Client: The target is AMP nucleosidase, with this sequence: MIVCWGGHSINENEYLYARRVGTQLGLRELNICTGCGPGAMEAPMKGAAVGHAQQRYKDSRFIGMTEPSIIAAEPPNPLVNELIIMPDIEKRLEAFVRIAHGIIIFPGGVGTAEELLYLLGILMHPDNKAQVLPLILTGPKESADYFRVLDEFITHTLGESARRHYRIIIDDPRKWRGR

The starting minibinder is: NEARKEWARNSAIAAWNLAKTGIKTTLPFPKGFTEEKTKRLMKENLKIIVPDASDGEIDAAIASVEYEPDPDQ

Consultant: All structures and binding effects discussed here are inferred by computation, not observed in experiments.

Client: What happens with binder mutations L18Y, P30Q and D70N?

Consultant: Predicted binding is greatly reduced. Originally, L18 rests against target P76 and L83, P30 meets target P87, and D70 forms a salt bridge with target K91. The variant cannot be placed reliably, so no single mutation can be blamed.

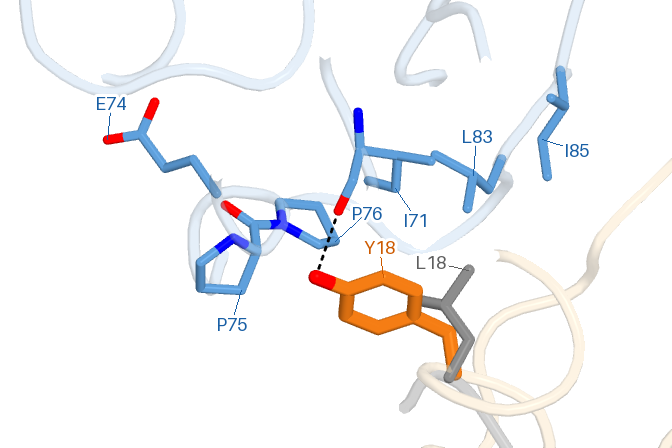
L18Y near target P76 and L83, with the old side chain gray, the new one orange and target residues blue. Each close-up shows one of several predicted models, with close polar atoms joined by dashes; the text goes by what most predictions agree on, which may be fewer bonds.

Client: And D72W?

Consultant: Predicted affinity rises sharply, making this the running best. The loop aspartate pairs with target K91 but sits near the like-charged E94. Tryptophan instead contacts target M86, A95 and R98, with a backbone hydrogen bond to K91. Added packing and relief of repulsion probably outweigh the lost salt bridge here.

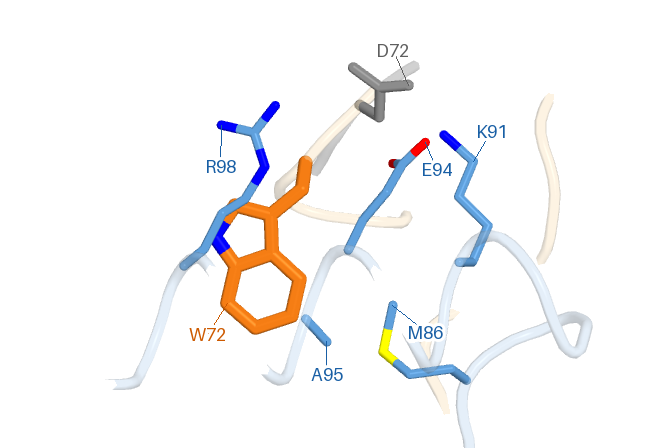
D72W among target M86, K91, E94, A95 and R98.

Client: What does L18A do?

Consultant: It is a poorer predicted binder than the running best. In the first helix, leucine reaches target P76 and L83, whereas alanine only grazes L83 and I85. Binder W7 and N10 also lose contacts, despite gains at A14 and I23. This nonpolar patch seems to need more than a methyl group.

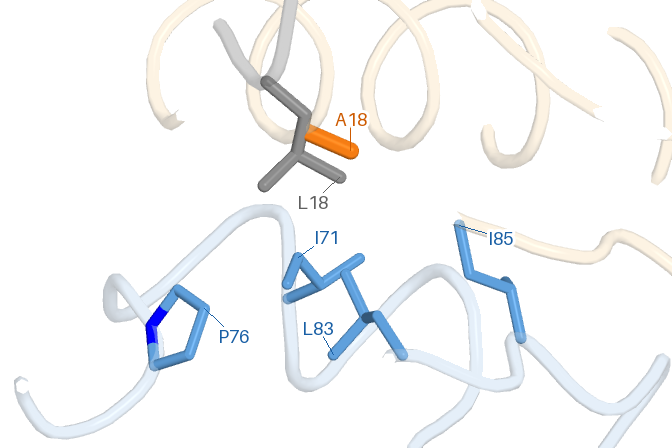
L18A beside target I71, P76, L83 and I85.

Client: How about A14V, L18I and K24V?

Consultant: Together they are predicted to destabilize the complex severely. Beforehand, A14 brushes target I71 and I85, L18 covers P76 and L83, and K24 makes a backbone hydrogen bond with L83. No dependable binding arrangement emerges afterward, leaving the cause open.

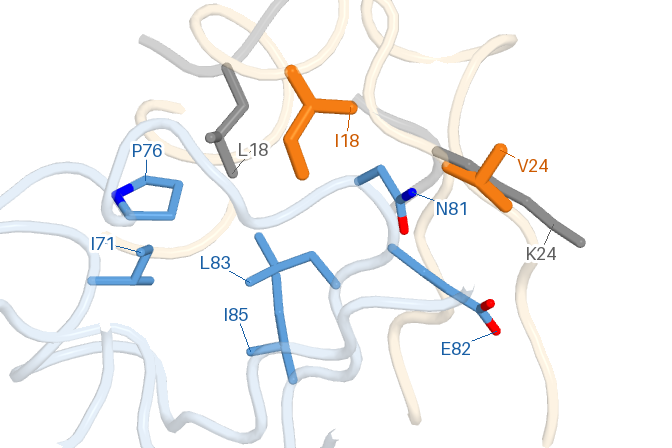
L18I and K24V near target P76, N81 and L83.

Client: K24Y, T25L and P30Q?

Consultant: Predicted affinity falls steeply. K24 and T25 belong to the binder strand running along target L83 and I85, and P30 lies in the following loop. Larger side chains might disturb that pairing, but the variant's placement is too uncertain to tell.

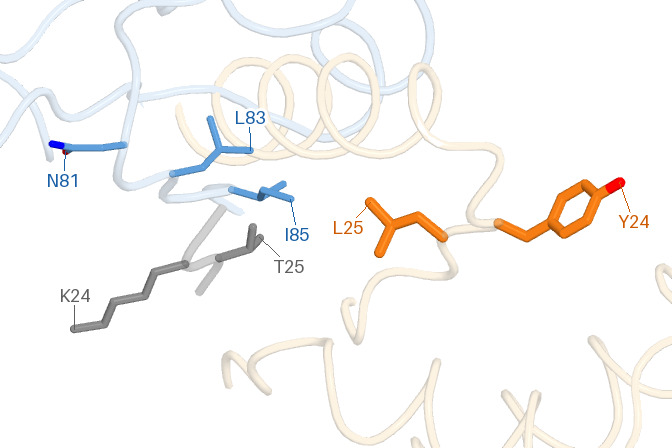
K24Y and T25L near target N81, L83 and I85, with the variant overlaid on the earlier pose.

Client: What about I23R alone?

Consultant: This is a much poorer predicted binder. Just before the strand, isoleucine lies against target N81 and E82. Arginine might seem to suit that glutamate, yet the model finds no convincing complex. A compact hydrophobic group may matter more here than charge.

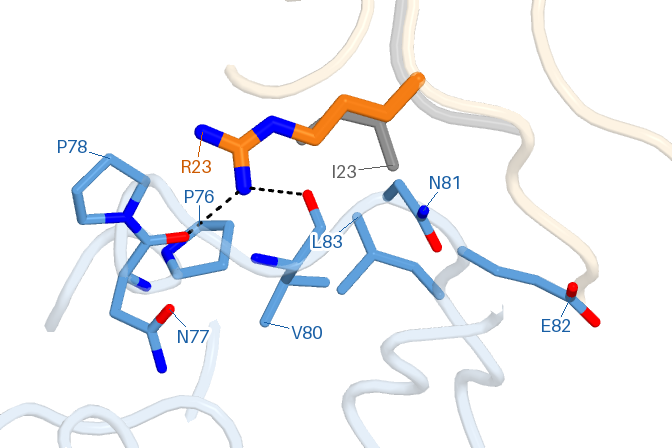
I23R near target V80, N81, E82 and L83.

Client: How do I13Q, L18I and P28D fare?

Consultant: Predicted binding is greatly improved, and all three enter the running best. Q13 keeps the contact with target A72, while I18 keeps L83 but loses P76. Proline 28 touches target I84 and M86; aspartate touches M86 and P87 and adds a backbone hydrogen bond with I85. Proline lacks an amide hydrogen, so replacing it plausibly extends the strand pairing, though that mutation is not isolated. Binder P71 also gains contacts, while D70 loses its salt bridge.

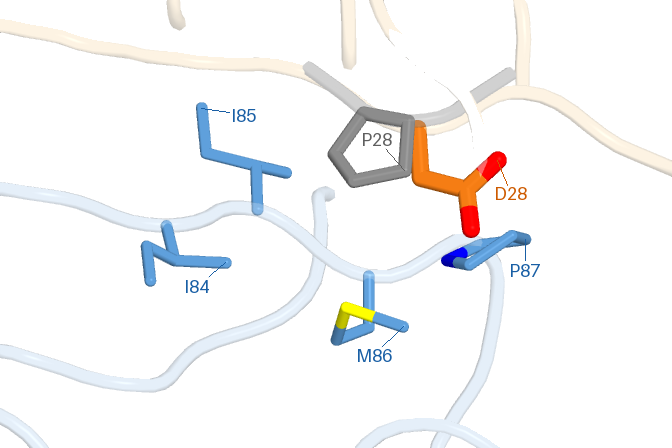
P28D alongside target I84, I85, M86 and P87.

Client: And W7Y, I18F and I23M?

Consultant: They are predicted to destabilize the complex strongly. In the running best, W7 contacts target P68 and P87 and hydrogen-bonds to the P87 backbone, I18 meets L83, and I23 meets N81 and E82. With all three altered, there is no trustworthy structure to show which matters most.

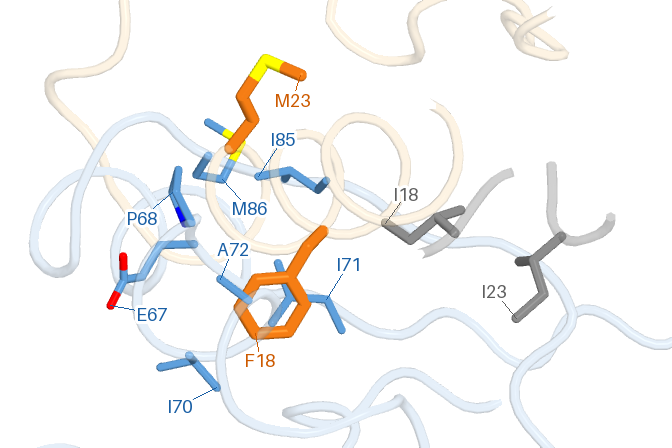
I23M and I18F with target P68, I71, A72 and I85, the variant superimposed on the earlier pose.

Client: What about D28I with W72D?

Consultant: Predicted affinity rises, giving a new running best. I28 retains the backbone bond with target I85 and the contacts with M86 and P87, nonpolar neighbors that should suit isoleucine. Position 72 surrenders the tryptophan's packing, but both D72 and D70 regain salt bridges with target K91, while binder P30 and P71 lose contacts. Since tryptophan was favored earlier, either I28 outweighs its loss or the preference at 72 depends on context.

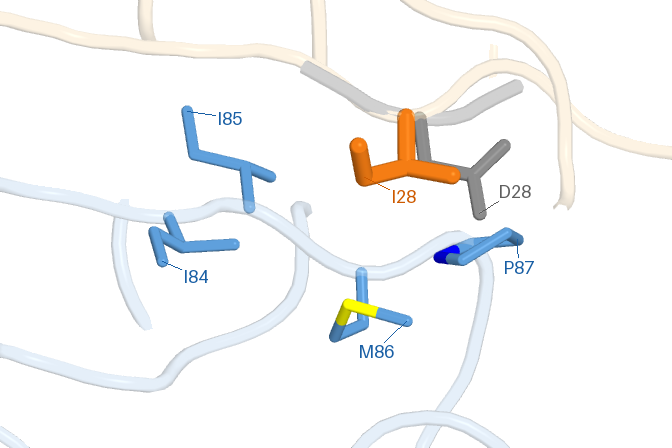
D28I beside target I85, M86 and P87.

Client: T26L and L27Y?

Consultant: The pair makes a far poorer predicted binder. Strand position 26 keeps its backbone bonds with target L83 and I85, and 27 still touches I85. Binder W7 loses target P87, while D72 gains a salt bridge with target R98. These modest shifts don't explain so large a drop.

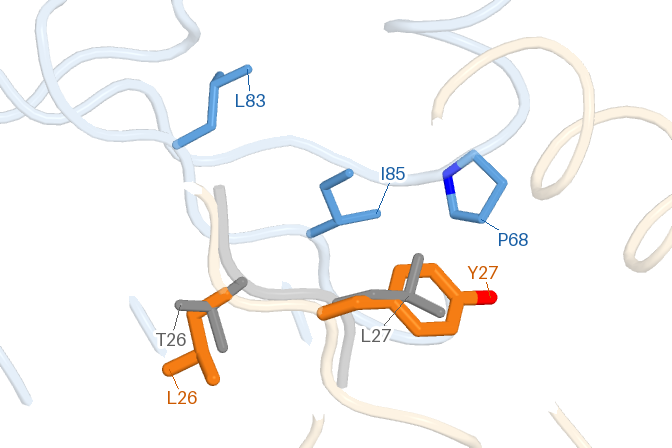
T26L and L27Y near target P68, L83 and I85.

Client: What do I18P and P30K do?

Consultant: Predicted binding is heavily reduced. Proline 18 only skims target L83, position 30 remains marginal at target P87, and binder W7 loses P87. Proline may both distort the helix and underfill the patch, although K30 could contribute.

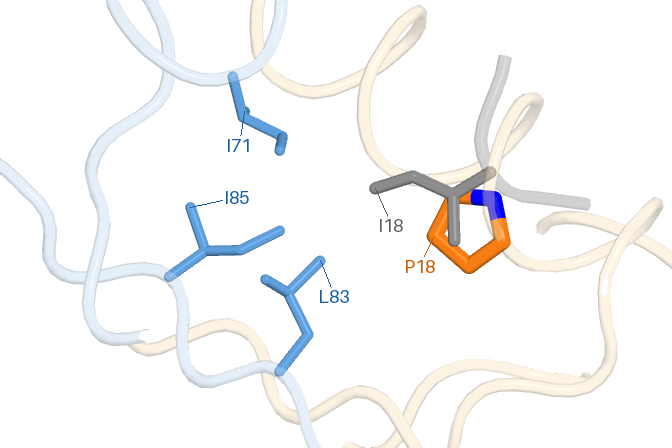
I18P near target I71, L83 and I85.

Client: And T26I with K37Y?

Consultant: Predicted binding is essentially unchanged, so neither is kept. I26 preserves the bonds with target L83 and I85, which use only its backbone. Position 37, in the second helix, has no lasting target contact either way. Binder W7 loses target P87 here too, so that loss alone need not be costly.

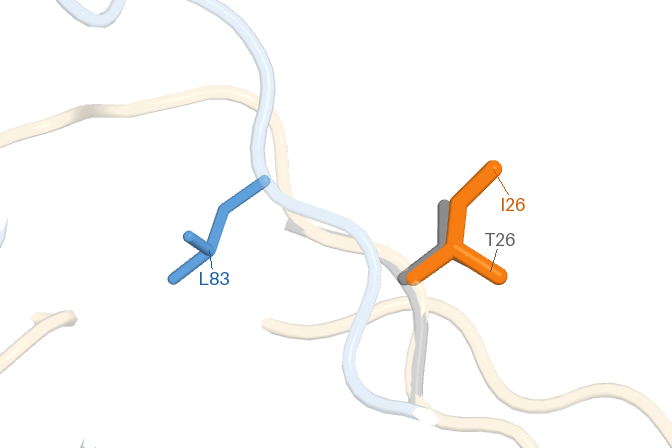
T26I next to target L83.

Client: How about S11V and K20G?

Consultant: Predicted affinity holds about level, and the running best stays. In the first helix, valine settles against target P68, which serine hardly reaches, while loop position 20 makes no consistent contact. Binder K24 gains a backbone bond with target N81 and W7 loses P87, so gains and losses may cancel.

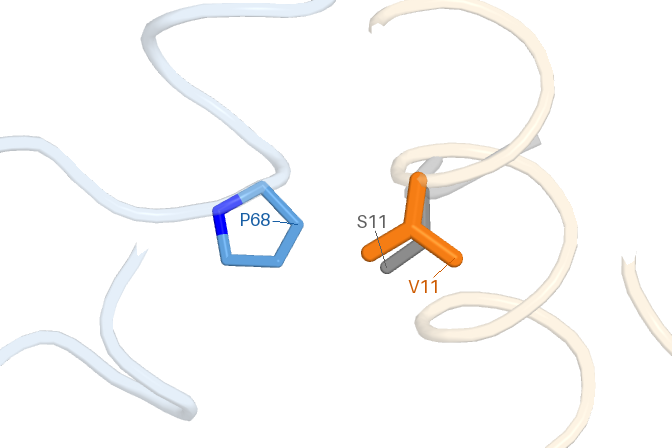
S11V facing target P68.

Client: I18L with T26I?

Consultant: The variant is neither a better nor a poorer predicted binder, and is not adopted. Leucine regains target P76 alongside L83, and the backbone bonds at 26 persist. Leucine and isoleucine appear roughly interchangeable at 18.

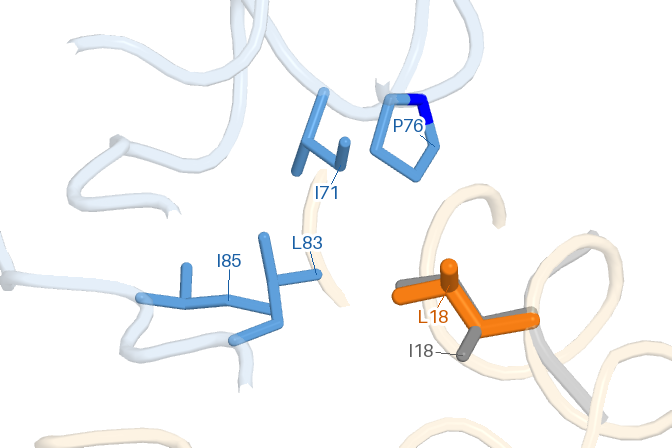
I18L near target P76, L83 and I85.

Client: What if I18L and T26I are combined with T25V?

Consultant: Predicted binding again stays about the same, leaving the running best in place. V25 keeps target I85 but loses L83, while binder K24 gains contacts with target N81 and E82, and D72 pairs with target R98. Valine resembles threonine in shape, suggesting that the hydroxyl is dispensable.

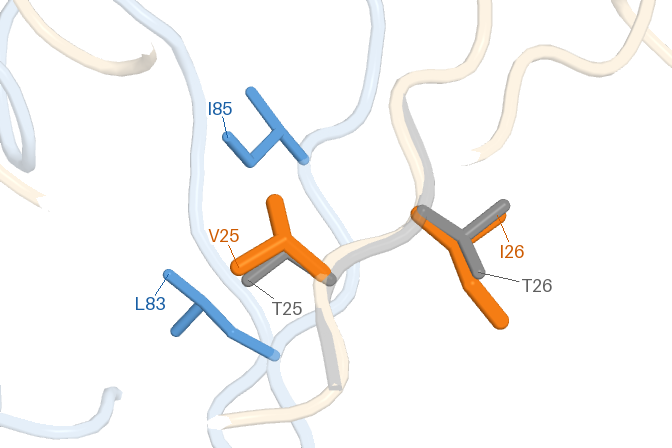
T26I and T25V along target L83 and I85.

Client: And S11L with I18W?

Consultant: Predicted affinity drops substantially. Tryptophan extends beyond target L83 to I71, P75 and P76, while L11 only brushes P68 and I85. Binder P30 and D72 gain contacts, but W7, Q13 and L27 lose target P87, A72 and I85, respectively. The added bulk may push the binder out of position, though the two mutations cannot be separated.

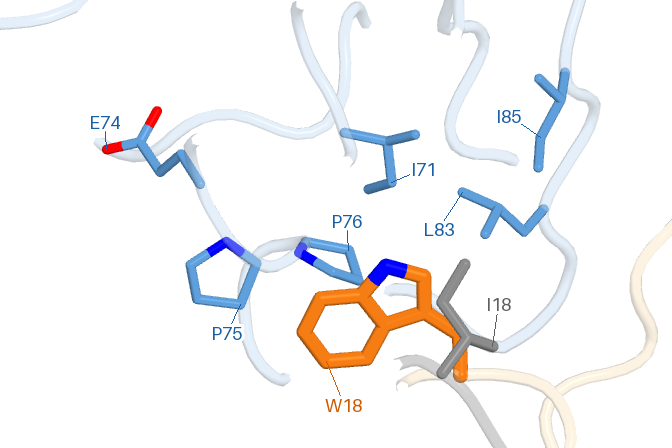
I18W among target I71, P75, P76 and L83.

Client: Which design comes out best overall?

Consultant: The variant from D28I and W72D, a far better predicted binder than the start, with a confidently modelled interface. Its net mutations are I13Q, L18I and P28I, and its sequence is: NEARKEWARNSAQAAWNIAKTGIKTTLIFPKGFTEEKTKRLMKENLKIIVPDASDGEIDAAIASVEYEPDPDQ

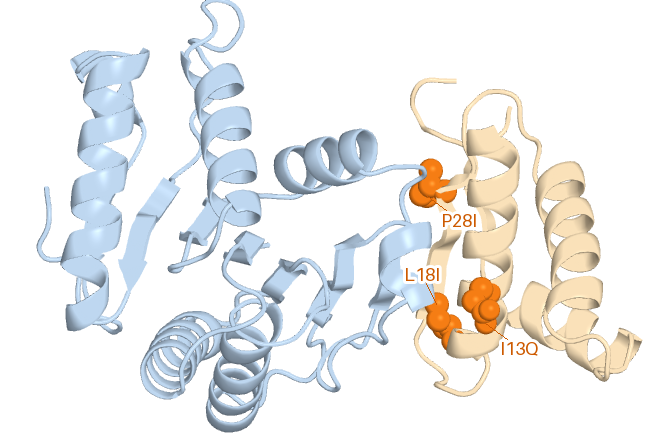
The final complex, with the target pale blue, the binder pale orange and side chains differing from the start as orange spheres.

Client: So what does this target want from a binder?

Consultant: The predictions favor a strand, binder positions 24 to 28, paired through its backbone with target L83 and I85. At 28 they favor a residue able to donate a backbone hydrogen bond, with isoleucine against target M86 and P87 in the best design. Positions 25 and 26 accept compact, beta-branched side chains.

Around that strand, they favor leucine or isoleucine at 18 against target L83, and isoleucine at 23 against N81 and E82. The best design also keeps W7 on target P68 and P87, with N10 and Q13 meeting A72. Its D70 and D72 pair with target K91, although tryptophan at 72 is favored in an earlier background.

The predictions argue against alanine at 18 and arginine at 23. Proline or aromatics at 18, and bulkier substitutions along the strand, also look risky, though these appear only alongside other mutations.